# Designing a Minibinder for an Integron Gene Cassette Protein

Target, integron gene cassette protein: MGMDEPRETIPEEPQGDNPEESSWQFDFSFSESVSWDDLNFKITFVEPVSDELKAEIESVVTKWATNGVDNGYGGKMHSWEIDEKAWKKKNTTFSFWADMGSSNDEKALEVIFQELDKTGKVKGVRLS

Starting minibinder: QRPRRVTEIEPRGNKFLAYFEDGSPPELLTIDEAIEYFPPNPPDADVIRFLRIALIFMRRRRR

Folding the sequences together gives this model.
Amino acid sequence: MGMDEPRETIPEEPQGDNPEESSWQFDFSFSESVSWDDLNFKITFVEPVSDELKAEIESVVTKWATNGVDNGYGGKMHSWEIDEKAWKKKNTTFSFWADMGSSNDEKALEVIFQELDKTGKVKGVRLS
Amino acid sequence: QRPRRVTEIEPRGNKFLAYFEDGSPPELLTIDEAIEYFPPNPPDADVIRFLRIALIFMRRRRR
């Protein structure tokens, strides 16, 4: 998607796409019980995850959370933990939680959602 | 009795598909309508946060 293409004609005008609908690589949902300082992430994949992708996902989450604690996203995360049994249903779901602390919600979530979207394998992300 | 409570929200464009505690058919709500279901009044600040974030993210996905 960051491919070389003419960008002099940035879409400043309608391209015929339907702006009310978007195609995102994964679904996003949240429960009524969400809490910023006790936020549970459940990532569902389109198919069972290979060992290589497992390591990639764990690295993405660890890097994101460590950066959030050390440097922040407009404010610092307080803590986080990947469950010892984070991978369930034959490696089709991955769960972790975080105390998002004083981090900026848009910045922090955009970073992790973009990284998950880049994999092309995420079916959905649920926050609770 | 009290109104149906929303248990889950899925953003759909600039609206929200709301799922209810009692299993009623999901409804497509504007943000103002969704706020009336979560919490009753005033809304929990974290619920408001996630409703706002969902709208922002849906606009970006339209890219």

Structures and outcomes here are computed, not measured: each mutation's effect is inferred from how favorably a structure prediction model rates the interface.

## The target strand at Asp27, Phe28 and Phe30

What happens if P11K/L51A/A54V changes three binder residues at once? Pro11, on a binder strand, and Ala54, on its long helix, both touch the target's Phe28. Leu51, also on the helix, packs against the target's Phe30.

Prediction: the modelled interface deteriorates, and the starting design remains the current lead. None of the three new side chains settles into a reliable position. Less greasy surface at position 51 may contribute, but the trio can't be untangled.

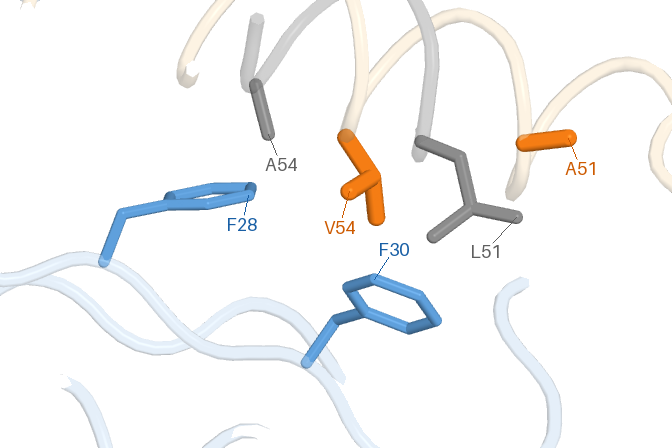
L51A and A54V near target Phe28 and Phe30, with old side chains gray, new ones orange and target residues blue. These views use one predicted model apiece and draw its polar contacts as dashes; the text counts only contacts that most of the models share.

Next comes E10H, on the binder strand. Glu10 makes only slight contact with the target's Phe28 and Ser29, and the acidic Asp27 is close by. Does histidine suit this spot?

Prediction: the mutation is favored by the calculation, and this design becomes the current lead. His10 hydrogen-bonds to Asp27 and packs on Ser29, while the binder's Arg12 gains a salt bridge with Asp27. Removing a negative charge beside an aspartate is a likely reason.

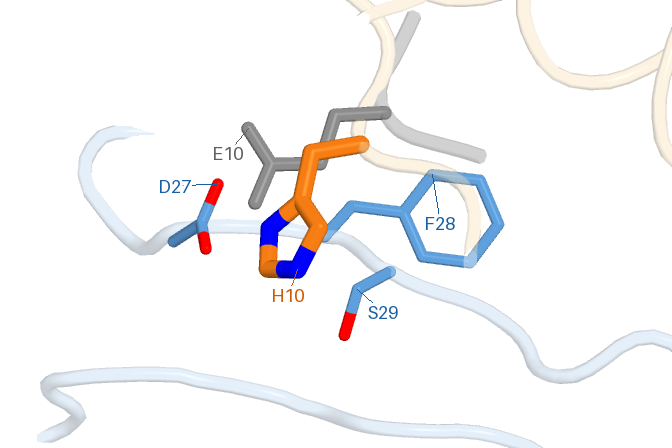
E10H beside target Asp27, Phe28 and Ser29.

## The binder helix, from Phe30 to Asp105

Can the helix accept I53R/R61W? Ile53 packs on the target's Asp105 and Leu109, while Arg61, near the helix end, lies against Ser22 and Ser23 in a target loop.

Prediction: the pair is expected to reduce affinity sharply, so the E10H design stays in the lead. Neither new side chain has a dependable placement. The changes swap a greasy residue for a charged one and a charged one for an aromatic, and their effects can't be separated.

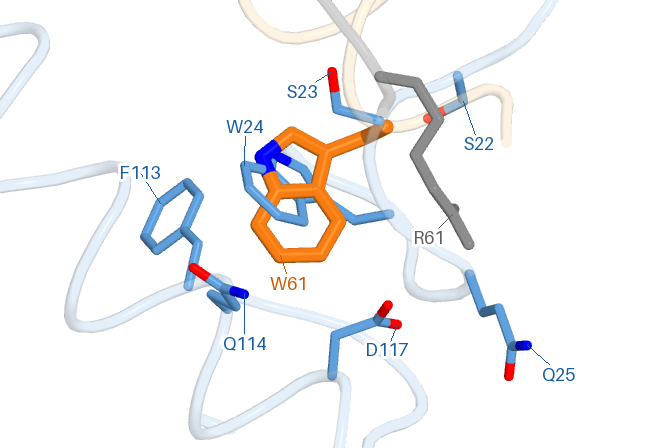
R61W near target Ser22, Ser23 and Trp24, laid onto the earlier design's pose.

L51T tests position 51 by itself. Leu51 still packs on the target's Phe30; would a smaller, more polar threonine do the same job?

Prediction: the modelled interface deteriorates badly, and the lead is unchanged. Thr51 has no trustworthy pose. As this is a single mutation, the result points to position 51 itself, probably because threonine offers Phe30 less greasy surface.

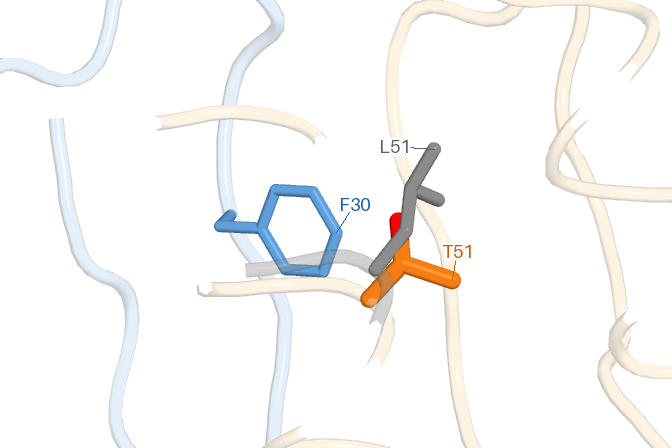
L51T facing target Phe30.

How about keeping the helix greasy but reshaping it, with I53L/A54I? Ile53 contacts the target's Asp105 and Leu109, and Ala54 lightly touches Phe28 and Phe30.

Prediction: this pair is strongly disfavored by the calculation and is not carried forward. Neither new residue is placed with confidence. Extra bulk at position 54 may be hard to fit, though the leucine could equally be at fault.

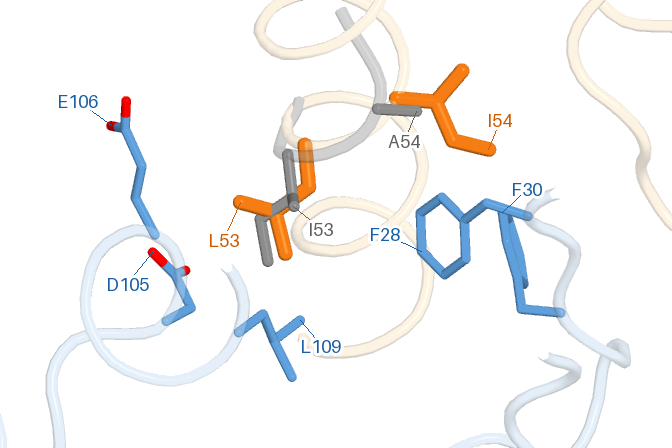
I53L and A54I near target Phe28, Phe30, Asp105 and Leu109.

## A binder loop, then the pairing at Phe30

Gly13 sits in a binder loop and makes slight contact with the target's Pro19 and Glu20. Does G13T make more of that spot?

Prediction: the modelled interface deteriorates, leaving the E10H design in front. Thr13 finds no clear position, and the contacts don't explain the loss.

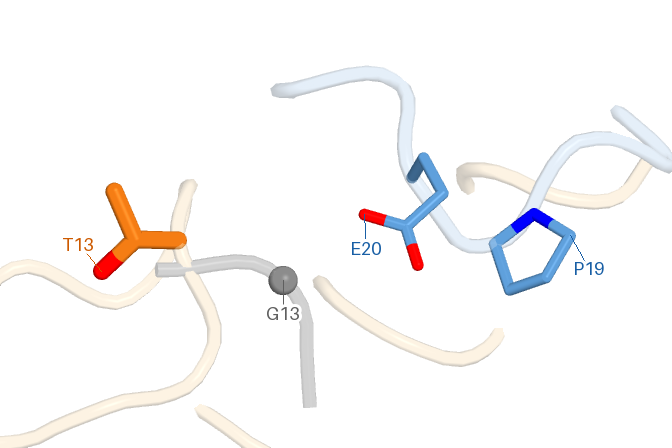
G13T near target Pro19 and Glu20, laid onto the earlier design's pose.

I9F/L51M changes two residues that share the target's Phe30. Ile9, on the strand, packs on it and pairs with it backbone to backbone; Leu51 reaches it from the helix. Will different greasy shapes serve as well?

Prediction: the modelled interface improves, making this design the current lead. Phe9 keeps the backbone pairing and also packs on Glu32, while Met51 still covers Phe30. Phenylalanine's larger aromatic surface may help, but the two mutations were not tested apart.

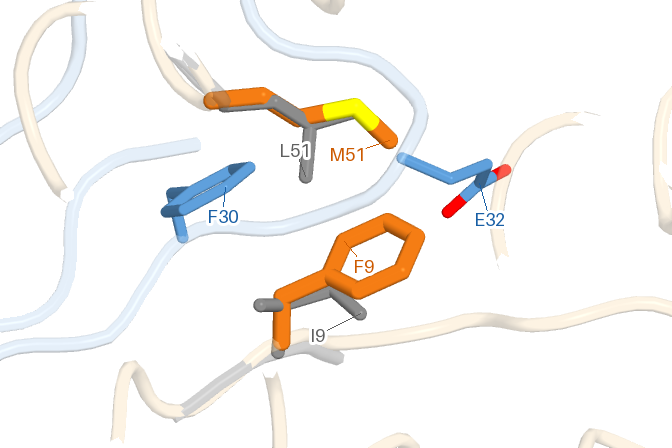
I9F and L51M around target Phe30 and Glu32, with the old binder laid onto the new pose.

## Acidic helix, Trp36 and the Ser23 loop

F38Y/F50H/R60E alters three places. Phe38, in a loop, packs on the target's Glu32. Phe50 lies among greasy target residues including Phe30, Val34 and Leu127. Arg60 forms salt bridges with Glu106 and Glu110. Can these contacts be traded for more polar or reversed ones?

Prediction: the combination is expected to reduce affinity heavily, and the lead stands. The new side chains lack reliable poses. Glu60 would put a negative charge near two target glutamates, a plausible problem, though no single change can be blamed.

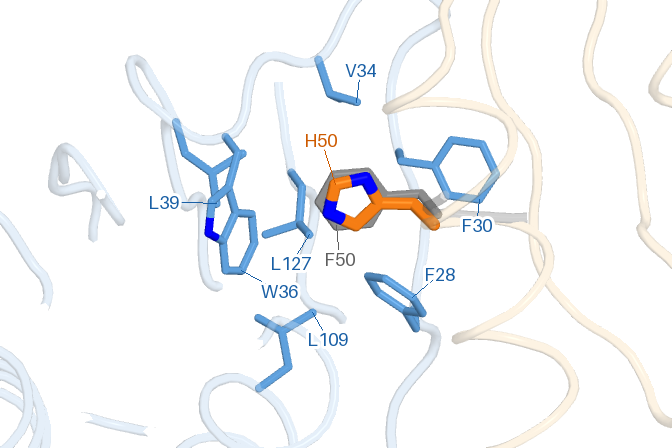
F50H among target Phe30, Val34, Trp36 and Leu127.

What would two lysines do, in G13K/D46K? Gly13 now has no steady target contact. Asp46, on the helix, packs on the target's Ser35 and Trp36, and its side chain hydrogen-bonds to the backbone of Trp36.

Prediction: the calculation strongly disfavors the pair, which is dropped. Neither lysine is confidently placed. Lysine reverses the charge at position 46 and may lose the aspartate's hydrogen bond, but Lys13 could also contribute.

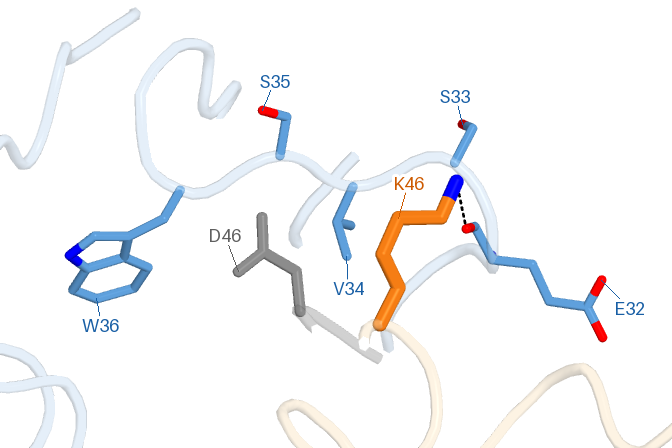
D46K near target Ser35 and Trp36.

Met58, late in the helix, only grazes the target's Ser23. Is M58D, a change from greasy to acidic, tolerated there?

Prediction: it is expected to enhance affinity, and this design takes the lead. Asp58 itself shows no steady contact. Elsewhere, the binder's Arg61 gains a hydrogen bond to the backbone of target Phe26, while Ile53 loses its packing on Leu109. The contacts don't clearly explain the gain, though a polar residue may simply suit this polar edge.

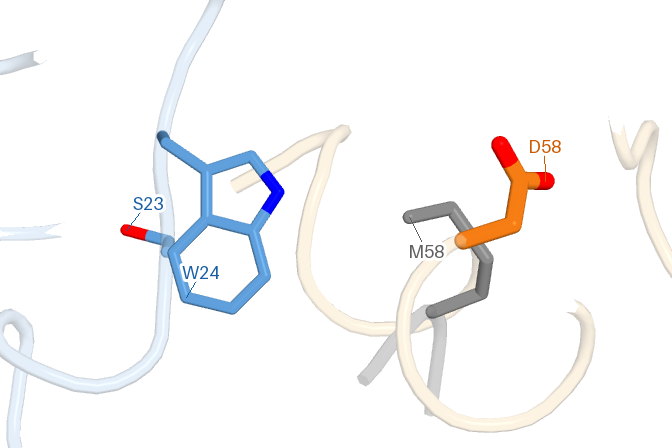
M58D near target Ser23 and Trp24.

## Phe28 again, and the helix arginines

With P11V, position 11 is tested alone. Pro11 packs on the target's Phe28; can valine replace it?

Prediction: the modelled interface deteriorates markedly, so the M58D design still leads. Yet Val11 keeps the packing and adds backbone pairing with Phe28. The losses are elsewhere on the binder: Arg5 gives up its salt bridge with Glu32, and Glu8 its contacts with Ser29. Those may matter, but the local contacts don't account for the result.

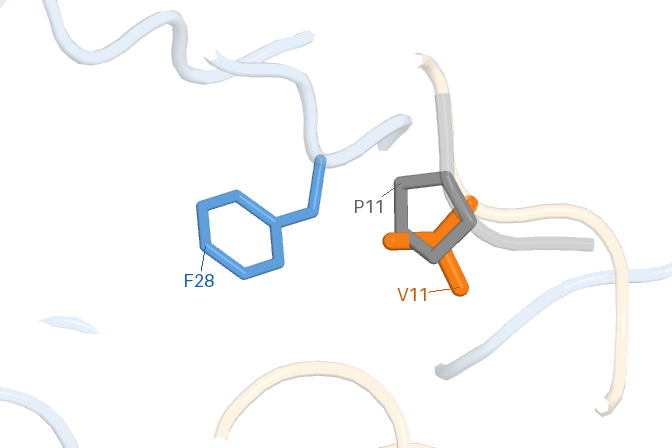
P11V against target Phe28, with the old binder laid onto the new pose.

Arg49, on the helix, holds a salt bridge with the target's Asp105. Could an aromatic ring work instead, as in R49F?

Prediction: the mutation is disfavored by the calculation, and the lead does not change. Phe49 still packs on Asp105 but cannot form a salt bridge, a likely cost. The binder's Asp46 also loses its hydrogen bond to the backbone of Trp36.

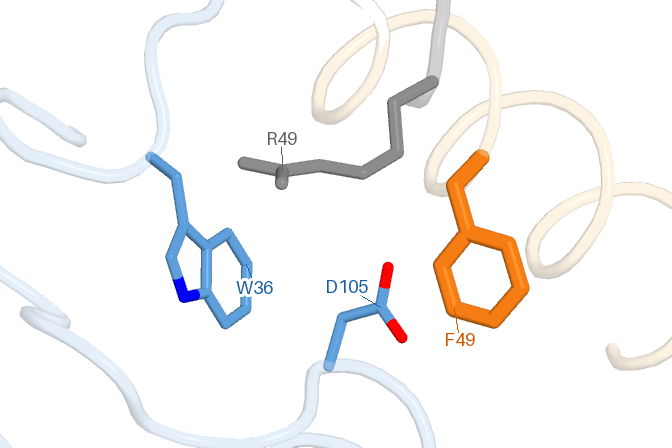
R49F near target Trp36 and Asp105.

F38Y/M51Q/R60A combines three more changes. Phe38 packs on the target's Glu32 and Met51 on Phe30; Arg60 touches Ser22 and Trp24 and forms salt bridges with Glu106 and Glu110. Does the interface hold without them?

Prediction: a large loss of affinity is expected, and the design is set aside. No replacement has a dependable pose. Greasy surface at 51 and positive charge at 60 are both reduced, so either could contribute.

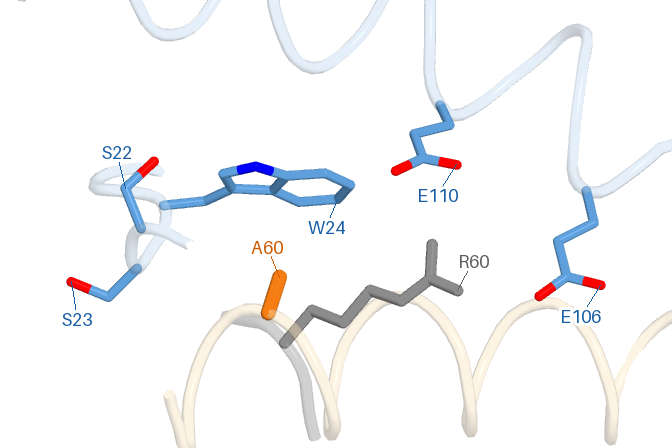
R60A near target Ser22, Trp24, Glu106 and Glu110.

## Reshaped greasy contacts, Trp36 and Glu32

P11L/F50A/F57L resizes three greasy residues. Pro11 packs on the target's Phe28, Phe50 on Phe30, Val34, Leu39 and Leu127, and Phe57 on a patch including Trp24, Leu109 and Phe113. Is that aromatic bulk needed?

Prediction: the modelled interface improves, and the triple mutant becomes the current lead. Leu11 packs on Phe28 and pairs with its backbone, Ala50 keeps only Phe30, and Leu57 keeps Leu109 and Glu110. Ile53 now reaches Trp36. Smaller helix side chains may allow a better overall fit, but no one mutation earns the credit.

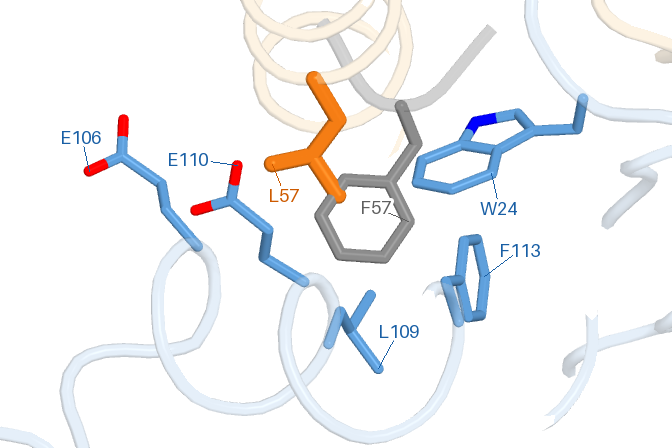
F57L near target Trp24, Leu109, Glu110 and Phe113, with the old binder laid onto the new pose.

D46Y/D58T replaces two helix aspartates. Asp46 packs on the target's Ser35 and Trp36 and hydrogen-bonds with Trp36; Asp58 now hydrogen-bonds to the side chain and backbone of Ser23. Are the acids replaceable?

Prediction: the pair is strongly disfavored by the calculation, and the lead is kept. Neither new residue is reliably positioned. Loss of the aspartates' charge and hydrogen bonds is a possible cause, with the two sites left unseparated.

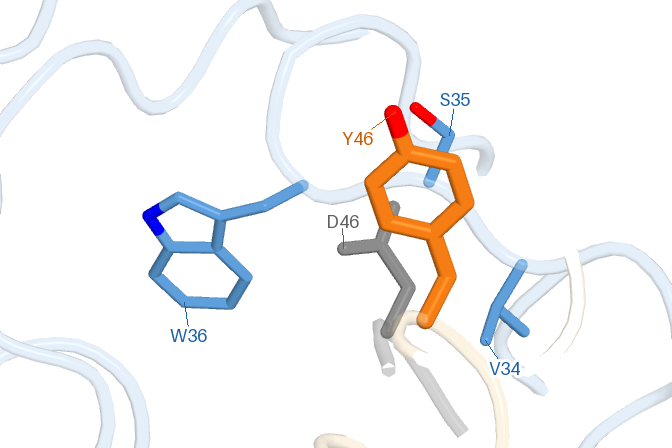
D46Y near target Val34, Ser35 and Trp36.

Finally, V47E puts an acid where Val47, on the helix, packs on the target's Glu32 and Val34. Does the site accept the charge?

Prediction: the modelled interface deteriorates severely, and the mutation is rejected. Glu47 sits against Glu32 and Ser33 and no longer packs on Val34. Placing like charges together is a likely reason.

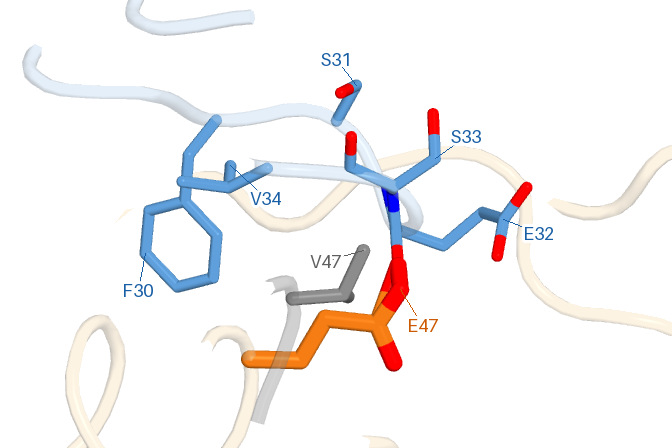
V47E near target Glu32, Ser33 and Val34.

## The complete interface

The best design overall is the P11L/F50A/F57L triple mutant, which also carries E10H, I9F/L51M and M58D. It is predicted to be far better than the start.

Final minibinder: QRPRRVTEFHLRGNKFLAYFEDGSPPELLTIDEAIEYFPPNPPDADVIRAMRIALILDRRRRR

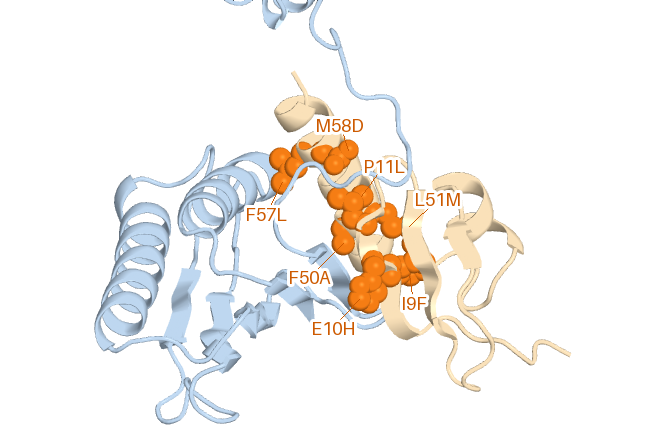
The whole final complex, target pale blue and binder pale orange, with side chains changed from the start as orange spheres.

## What this target wants from a binder

The predictions favor a binder strand that pairs with the target's Phe28, Phe30 and Glu32 through positions 11, 9 and 7. Position 9 accepts a large greasy residue. At position 11 leucine appears in a favored combination, while valine alone does poorly, so greasiness is not enough there. Next to Asp27, histidine at position 10 is preferred to glutamate, with Arg12 adding a salt bridge.

On the helix, position 51 should stay greasy and fairly long: leucine and methionine feature in leading designs, whereas threonine fails alone and alanine and glutamine fail in combinations. Val47 should not become acidic beside Glu32. Arg49 is worth keeping opposite Asp105, and Arg60 probably is too, near Glu106 and Glu110. Asp46 looks valuable at Trp36, and aspartate is favored over methionine at position 58, though the losses at 46 came only in pairs.

More tentatively, the predictions favor keeping Ile53, small Ala54 and Gly13. Above all, they advise against acids facing the target's acidic residues and against polar replacements facing Phe30.